Side-chain swaps in a nanobody against an archaeal BppU N-terminal domain-containing protein

A strand phenylalanine, its ring set among charged side chains, was the most distinctive residue of the site on the target, an archaeal BppU N-terminal domain-containing protein. Every structure and binding outcome described here was predicted by computation, and none was measured.

Target sequence: MKDIEFKLNSTDIHPNSEIKGTITVSYPGRYDGVVINTQILDSNEHITYKSYNGKTISNNVARLFINKDVMIDDKAEFTAVIKFEPTQEYEVKFRASIIEQHKEIESQIIFAKYSN

Starting nanobody: QVQLVESGGGLVQAGGSLRLSCAASGSVSILQFTGWYRQAPGKQRELVAAIMSLGSTDYGDFVKGRFTISRGNAKNTVYLQMNSLSVEDTAVYYCAAGLPGRDINEPNYWGQGTQVTVSS

Modelled complex:
Amino acid sequence: MKDIEFKLNSTDIHPNSEIKGTITVSYPGRYDGVVINTQILDSNEHITYKSYNGKTISNNVARLFINKDVMIDDKAEFTAVIKFEPTQEYEVKFRASIIEQHKEIESQIIFAKYSN
Amino acid sequence: QVQLVESGGGLVQAGGSLRLSCAASGSVSILQFTGWYRQAPGKQRELVAAIMSLGSTDYGDFVKGRFTISRGNAKNTVYLQMNSLSVEDTAVYYCAAGLPGRDINEPNYWGQGTQVTVSS
Repeated sequence: MKDIEFKLNSTDIHPNSEIKGTITVSYPGRYDGVVINTQILDSNEHITYKSYNGKTISNNVARLFINKDVMIDDKAEFTAVIKFEPTQEYEVKFRASIIEQHKEIESQIIFAKYSN
Repeated sequence: QVQLVESGGGLVQAGGSLRLSCAASGSVSILQFTGWYRQAPGKQRELVAAIMSLGSTDYGDFVKGRFTISRGNAKNTVYLQMNSLSVEDTAVYYCAAGLPGRDINEPNYWGQGTQVTVSS
């Protein structure tokens, strides 16, 4: 049985369209939070994270950490967009991980596509 | 429905090479990834390699550059080239595939498996 559940609102991503992800942790031990690491493959561009658990941000980087302290009922939520003009179809790798003391306890990986 | 049929397994000496093939049929166009997974006796099944619908690849850490996943010109066939094999690579190798949104470690469709045995 997995202790992490990661879902995206869609796996077909378009420029400036909202990406919404949810991560539910059922791990029975201690953990510090979750990390989402998003790579747009064959590109030097990054996703832009717009919010997590009600907090507005604007982080144009691959990695987002969501501390357990803001995770009501062990649930993390984030929103994001991809802004750059796609010149091709891109695969986007989302890795959601449970983190304890800088170590990954468990992860889930979902691939999506980014195009016009 | 998607069907997956593996071939190319067998007995090989340590240091040797094998090439596994996976033929996919049915609704292949709906798949997000196809990959190879292995299970040795008494161990959990683990990802060996996966290839995404656009050609990006992902490998298990133990592979360390020894194996290469690729897609054939026919597009419905996926290969695993296994080089520098050791006894620790002995396992049943499964072709498996998943739909969009599926965890790469939990594919939707599975083949029956092909045995790879590496002898010293």

Residues are numbered sequentially along each chain, not by an antibody scheme. At the start, the binder's CDR1 and CDR2 met at that phenylalanine, target Phe111. CDR2 also engaged target Glu91, Lys93 and Lys113, while CDR3 reached target Lys2, Gln108 and Ile109. Each mutant carried one swap in the binder and was compared with the parent sequence, the best design up to that point.

Met52Asp replaced a CDR2 methionine that lay against target Glu91 and Phe111. In this mutant, predicted recognition of the target was far poorer. No reliable pose emerged, probably because the swap took away nonpolar contact with the ring and set a negative charge beside the glutamate.

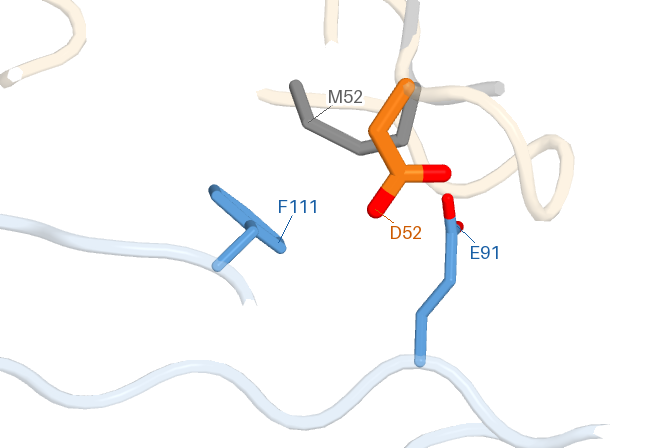
Met52Asp is overlaid on the parent's pose, with the old side chain gray, the new one orange, and target Glu91 and Phe111 blue. Only one of the repeated predictions is pictured each time, with dashes for its possible hydrogen bonds; the text counts only contacts that most of the models share.

Arg102Trp changed a CDR3 arginine that only grazed target Ile109 and Ile110. With tryptophan introduced, the computed affinity fell. The binder could not be placed with confidence, and the arginine's faint contacts did not explain why.

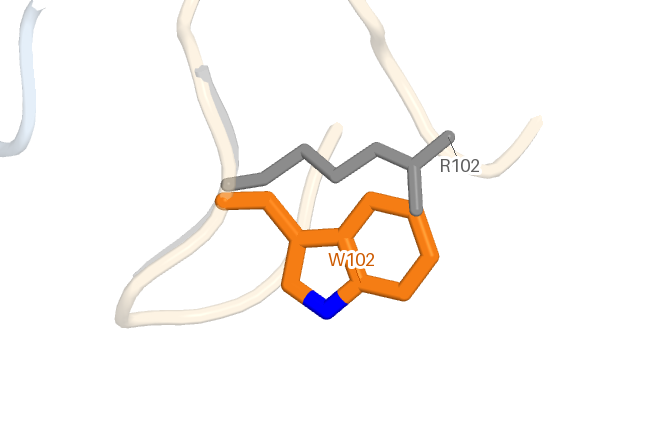
Arg102Trp is shown with no target residue near enough to draw.

Ile104Leu altered a CDR3 residue that rested on target Ile109 and shared a backbone hydrogen bond with it. With leucine, the binder was expected to bind more tightly, and the swap entered the parent sequence. The contacts were unchanged, so they gave no clear reason. Moving the branch point away from the backbone may have eased the fit against the strand.

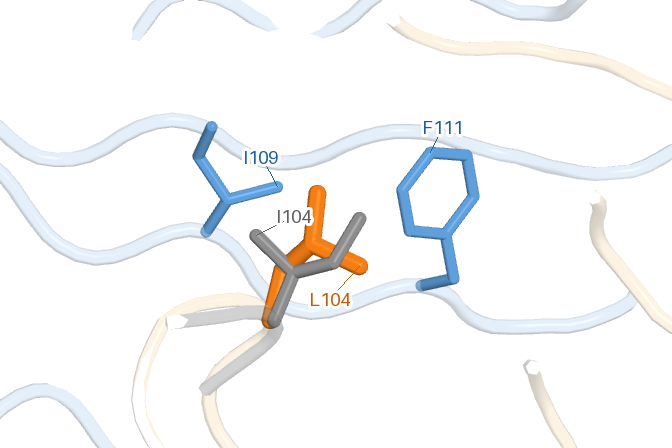
Ile104Leu is shown with target Ile109 and Phe111.

Asp58Glu lengthened a CDR2 side chain that formed a salt bridge with target Lys93. The result was improved predicted binding, and the swap was kept. Glutamate retained the bridge and also settled against target Lys93 and Phe111. Its extra methylene probably supplied the reach to add packing without giving up the charge pair.

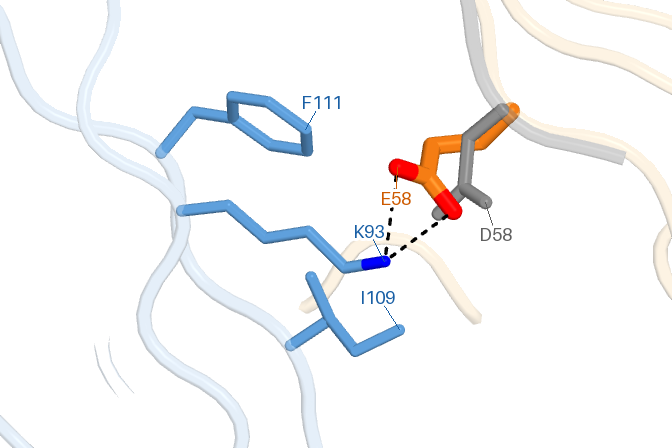
Asp58Glu is shown with target Lys93, Ile109 and Phe111.

Gln32Leu replaced the CDR1 glutamine that leaned on target Phe111. Binding was expected to decrease sharply relative to the parent sequence. The mutant had no dependable pose. Although leucine often suits an aromatic neighbour, this spot also lay near target Glu91 and Lys113, where a polar amide was probably the better match.

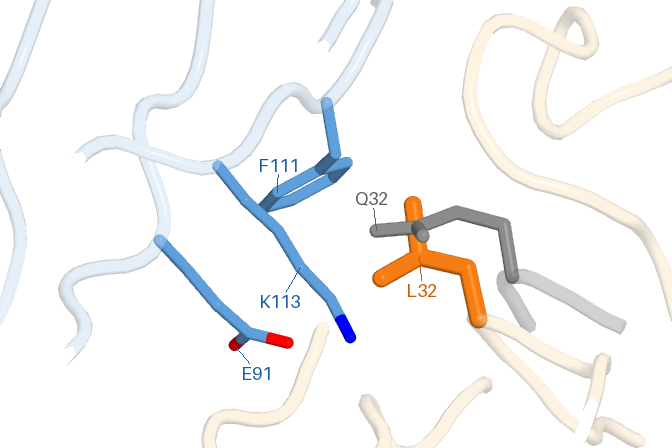
Gln32Leu is shown with target Glu91, Phe111 and Lys113.

Arg102Gln removed the charge from the residue that brushed target Ile109 and Ile110. In this mutant, modelled recognition of the target was intact, and the parent sequence stood. Glutamine made the same faint contacts, suggesting that the positive charge contributed little.

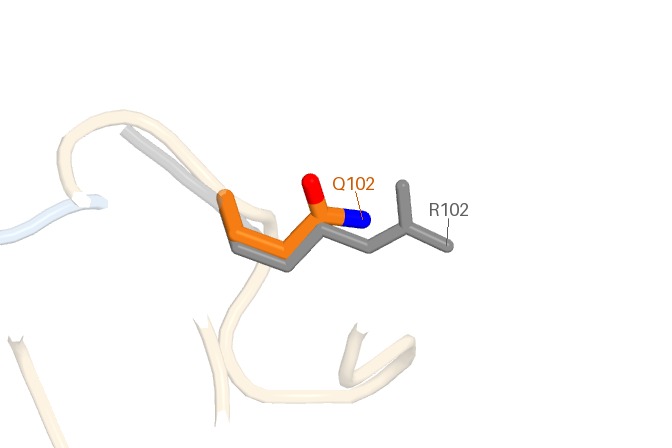
Arg102Gln is shown with no target residue in drawing range.

Arg102Gly removed that side chain, lightly in touch with the same target isoleucines, altogether. With glycine introduced, predicted affinity fell steeply. The faint contacts persisted and binder Leu54 gained one with target Tyr90, which did not account for the loss. Glycine may have left CDR3 too flexible to hold its shape.

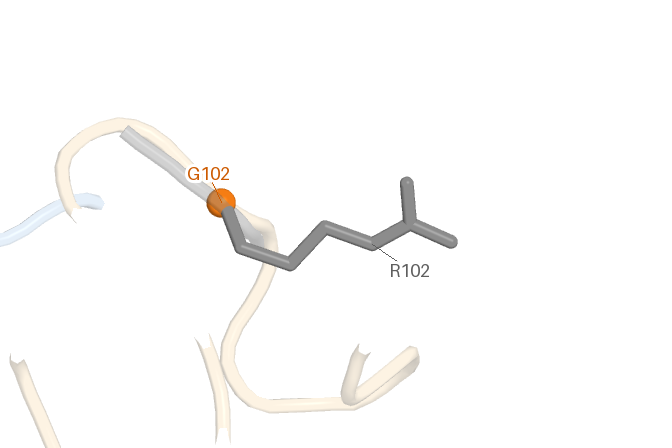
Arg102Gly is shown with no target residue close enough to appear.

Glu106Asn replaced a CDR3 glutamate that lay against target Lys2. The mutant was expected to bind about as tightly as the parent sequence and was not adopted. Asparagine made no lasting contact with the target, so the original one appeared dispensable.

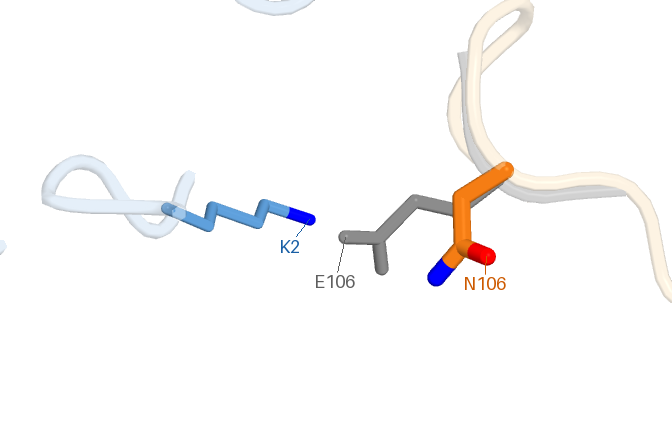
Glu106Asn is shown with target Lys2.

Asn105Asp placed a charge on a CDR3 residue that had only skimmed target Ser107. The computed outcome was improved binding, and the swap was carried forward. Aspartate pressed against target Lys2 and formed a salt bridge with it, while binder Glu106 lost its contact there. Binder Leu54 also gained contact with target Tyr90, and binder Pro100 with target Thr11. The new charge pair was the likeliest source of the gain.

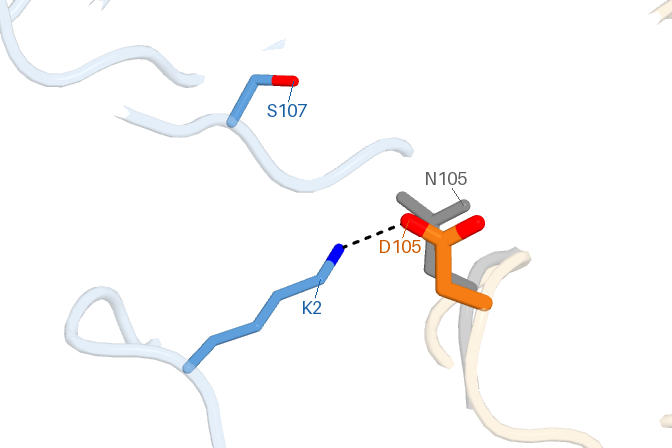
Asn105Asp is shown with target Lys2 and Ser107.

Asp103Lys reversed the charge of a CDR3 residue that formed a salt bridge with target Lys2 and touched target Gln108. Binding was expected to decrease greatly. The new lysine lay along target Phe6, Gln108 and Ile110 and hydrogen-bonded to the Phe6 backbone. Target Thr11 lost its contact with binder Pro100 but gained a hydrogen bond to the backbone of binder Gly101. The additions apparently could not offset trading a salt bridge for a like charge near target Lys2.

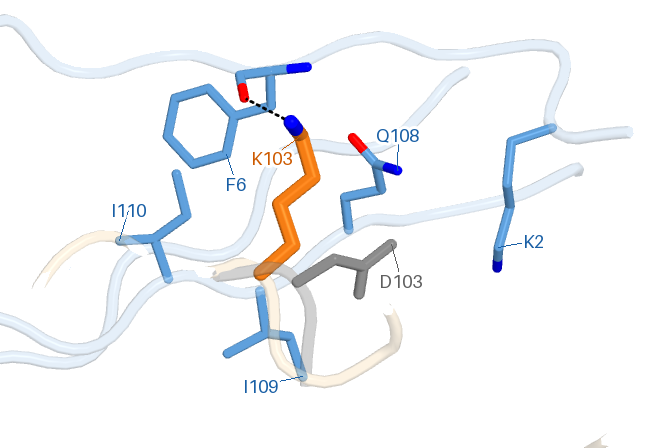
Asp103Lys is shown with target Lys2, Phe6, Gln108, Ile109 and Ile110.

Met52Leu put a branched nonpolar residue in place of the methionine on target Glu91 and Phe111. In this mutant, predicted recognition was better, and it became the parent sequence. Leucine kept both contacts while the hydrogen bonds around it shifted. Binder Gln32 and Ser53 gained bonds to target Glu91, and binder Gly101 paired backbone to backbone with target Phe111. Binder Ser56 lost its bonds to target Glu91, and binder Leu54 its contact with target Lys113. The more compact side chain may have let the loops seat better while still covering the ring.

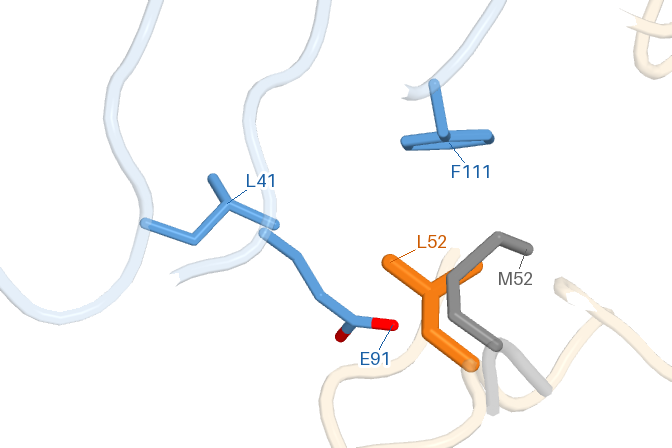
Met52Leu is shown with target Leu41, Glu91 and Phe111.

Asp103Leu exchanged the aspartate that engaged target Lys2 and Gln108 for a nonpolar residue of similar shape. With leucine introduced, modelled affinity fell sharply. Leucine touched target Phe6, Gln108 and Ile110, but the salt bridge vanished. Also lost were the packing of binder Pro100 on target Thr11, that of binder Asp105 on target Lys2, and the backbone bond between binder Gly101 and target Phe111. As with lysine, wider contact seemed a poor substitute for the negative charge.

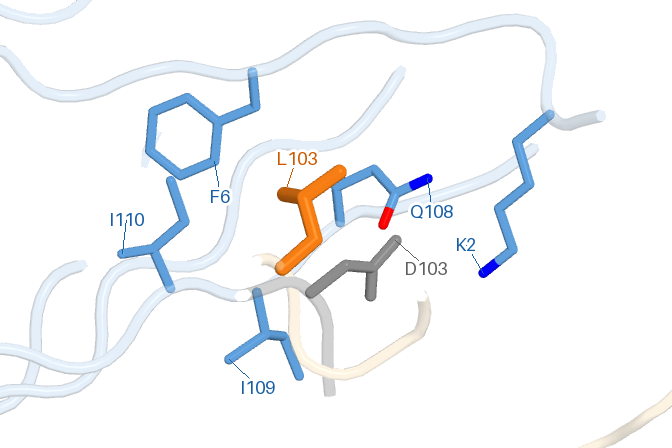
Asp103Leu is shown with target Lys2, Phe6, Gln108, Ile109 and Ile110.

Arg102Gln recurred in the updated parent sequence, where the arginine still scarcely met target Ile109 and Ile110. The binder was again expected to bind about as tightly, and arginine stayed. The marginal contacts were unchanged, consistent with a position that accepted either long polar side chain.

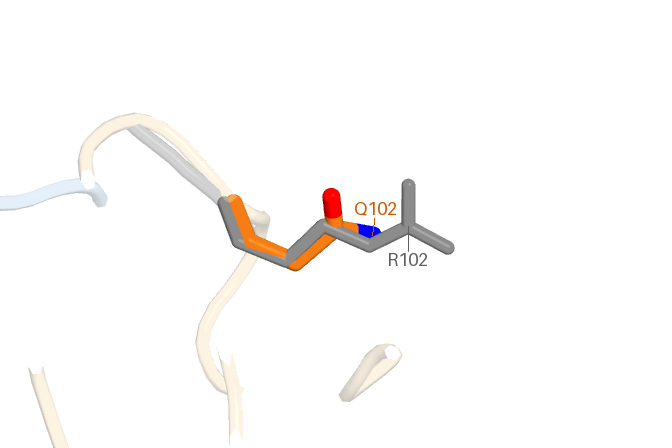
Arg102Gln is shown with no target residue near enough to include.

Val28Ile enlarged a CDR1 residue that had no stable contact with the target. Predicted binding was essentially unaffected, and valine was retained. Isoleucine made no lasting contact either, presumably because the position lay outside the interface.

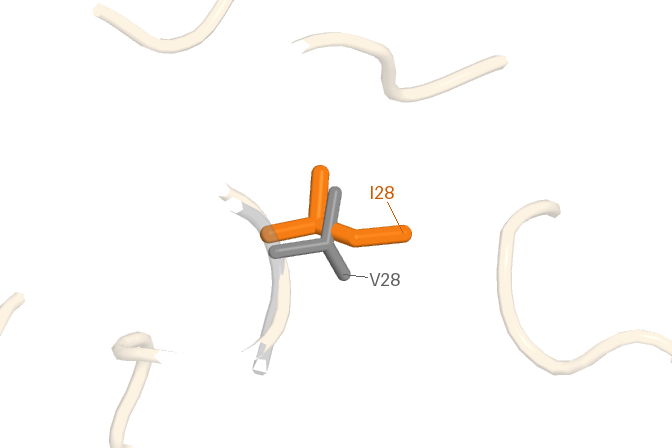
Val28Ile is shown with no target residue within drawing distance.

Asp105Tyr replaced the aspartate that lay against target Lys2 and paired with its charge. Binding was expected to decrease relative to the parent sequence. Tyrosine rested on target Ile109 instead, and binder Glu106 regained contact with target Lys2. Neither seemed to make up for the missing salt bridge.

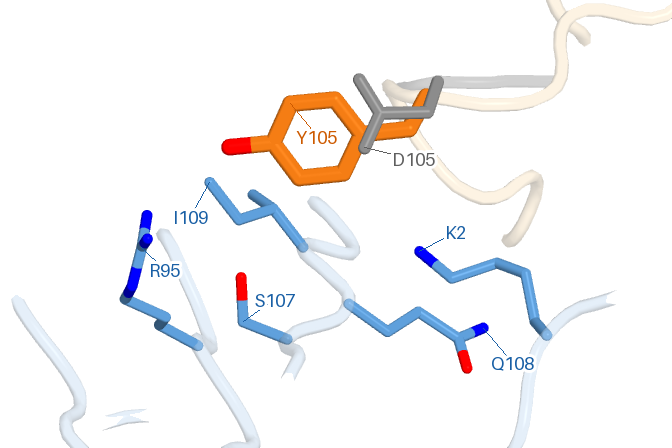
Asp105Tyr is shown with target Lys2, Arg95, Ser107, Gln108 and Ile109.

Pro100His changed the CDR3 proline that sat against target Thr11. In this mutant, computed recognition of the target was far poorer. Histidine contacted target Lys113 in place of the threonine. Losing that contact, along with proline's restraint on the backbone, may have unsettled the loop.

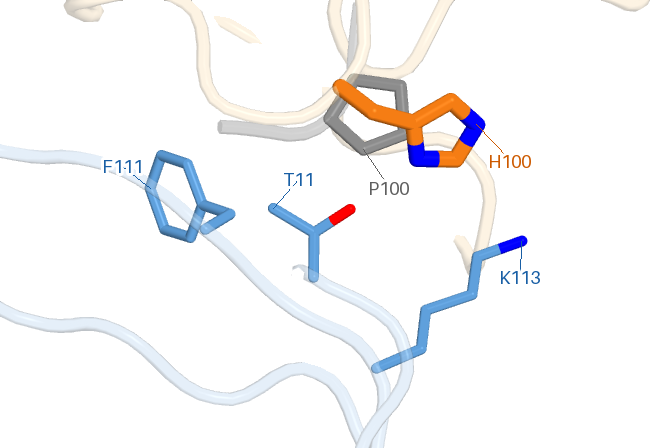
Pro100His is shown with target Thr11, Phe111 and Lys113.

Ser53Asp replaced a CDR2 serine that hydrogen-bonded to target Glu91 through both backbone and side chain, and to target Lys113 as well. With aspartate introduced, predicted affinity fell steeply. No trustworthy pose was obtained. A serine hydroxyl can both donate and accept hydrogen bonds, whereas a carboxylate only accepts them and was probably repelled by the glutamate.

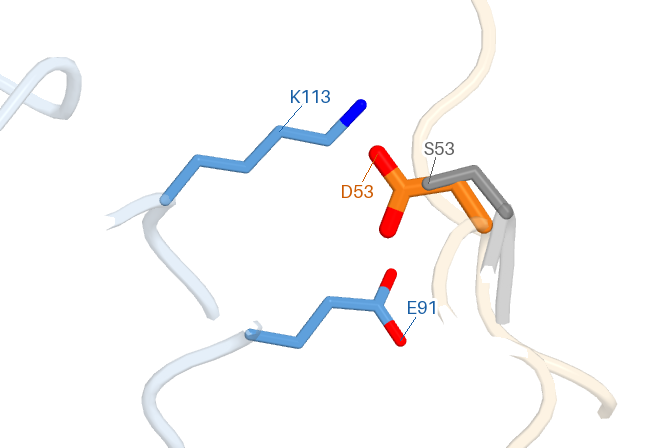
Ser53Asp is overlaid on the parent's pose, with target Glu91 and Lys113.

The best design overall combined Met52Leu, Asp58Glu, Ile104Leu and Asn105Asp. It was predicted to bind far better than the starting nanobody, and its interface was modelled with confidence.

Final nanobody: QVQLVESGGGLVQAGGSLRLSCAASGSVSILQFTGWYRQAPGKQRELVAAILSLGSTEYGDFVKGRFTISRGNAKNTVYLQMNSLSVEDTAVYYCAAGLPGRDLDEPNYWGQGTQVTVSS

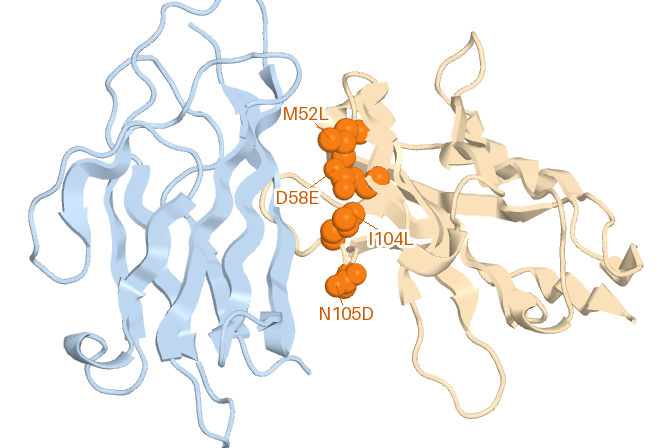
The final complex is shown with the target pale blue, the binder pale orange, and the side chains that differ from the start as orange spheres.

Taken together, the predictions favored a binder that surrounded target Phe111 while satisfying the charges beside it. On the binder, this meant nonpolar Leu52 and polar Gln32 against the ring, the small hydroxyl of Ser53 between target Glu91 and Lys113, and the longer acid Glu58 at target Lys93. Binder Leu54 covered target Glu89 to Glu91, although it was never varied. In CDR3, the predictions favored acidic Asp103 and Asp105 at target Lys2, rigid Pro100 at target Thr11, and aliphatic Leu104 on target Ile109 and Phe111, with binder Gly101 and Leu104 bonding to that strand's backbone.

The swaps tried at binder positions 28 and 106 made little predicted difference, and position 102 accepted arginine or glutamine. The predictions disfavored aspartate at binder positions 52 and 53 near target Glu91, leucine at 32, histidine at 100, glycine or tryptophan at 102, and trading either salt bridge with target Lys2 for packing elsewhere.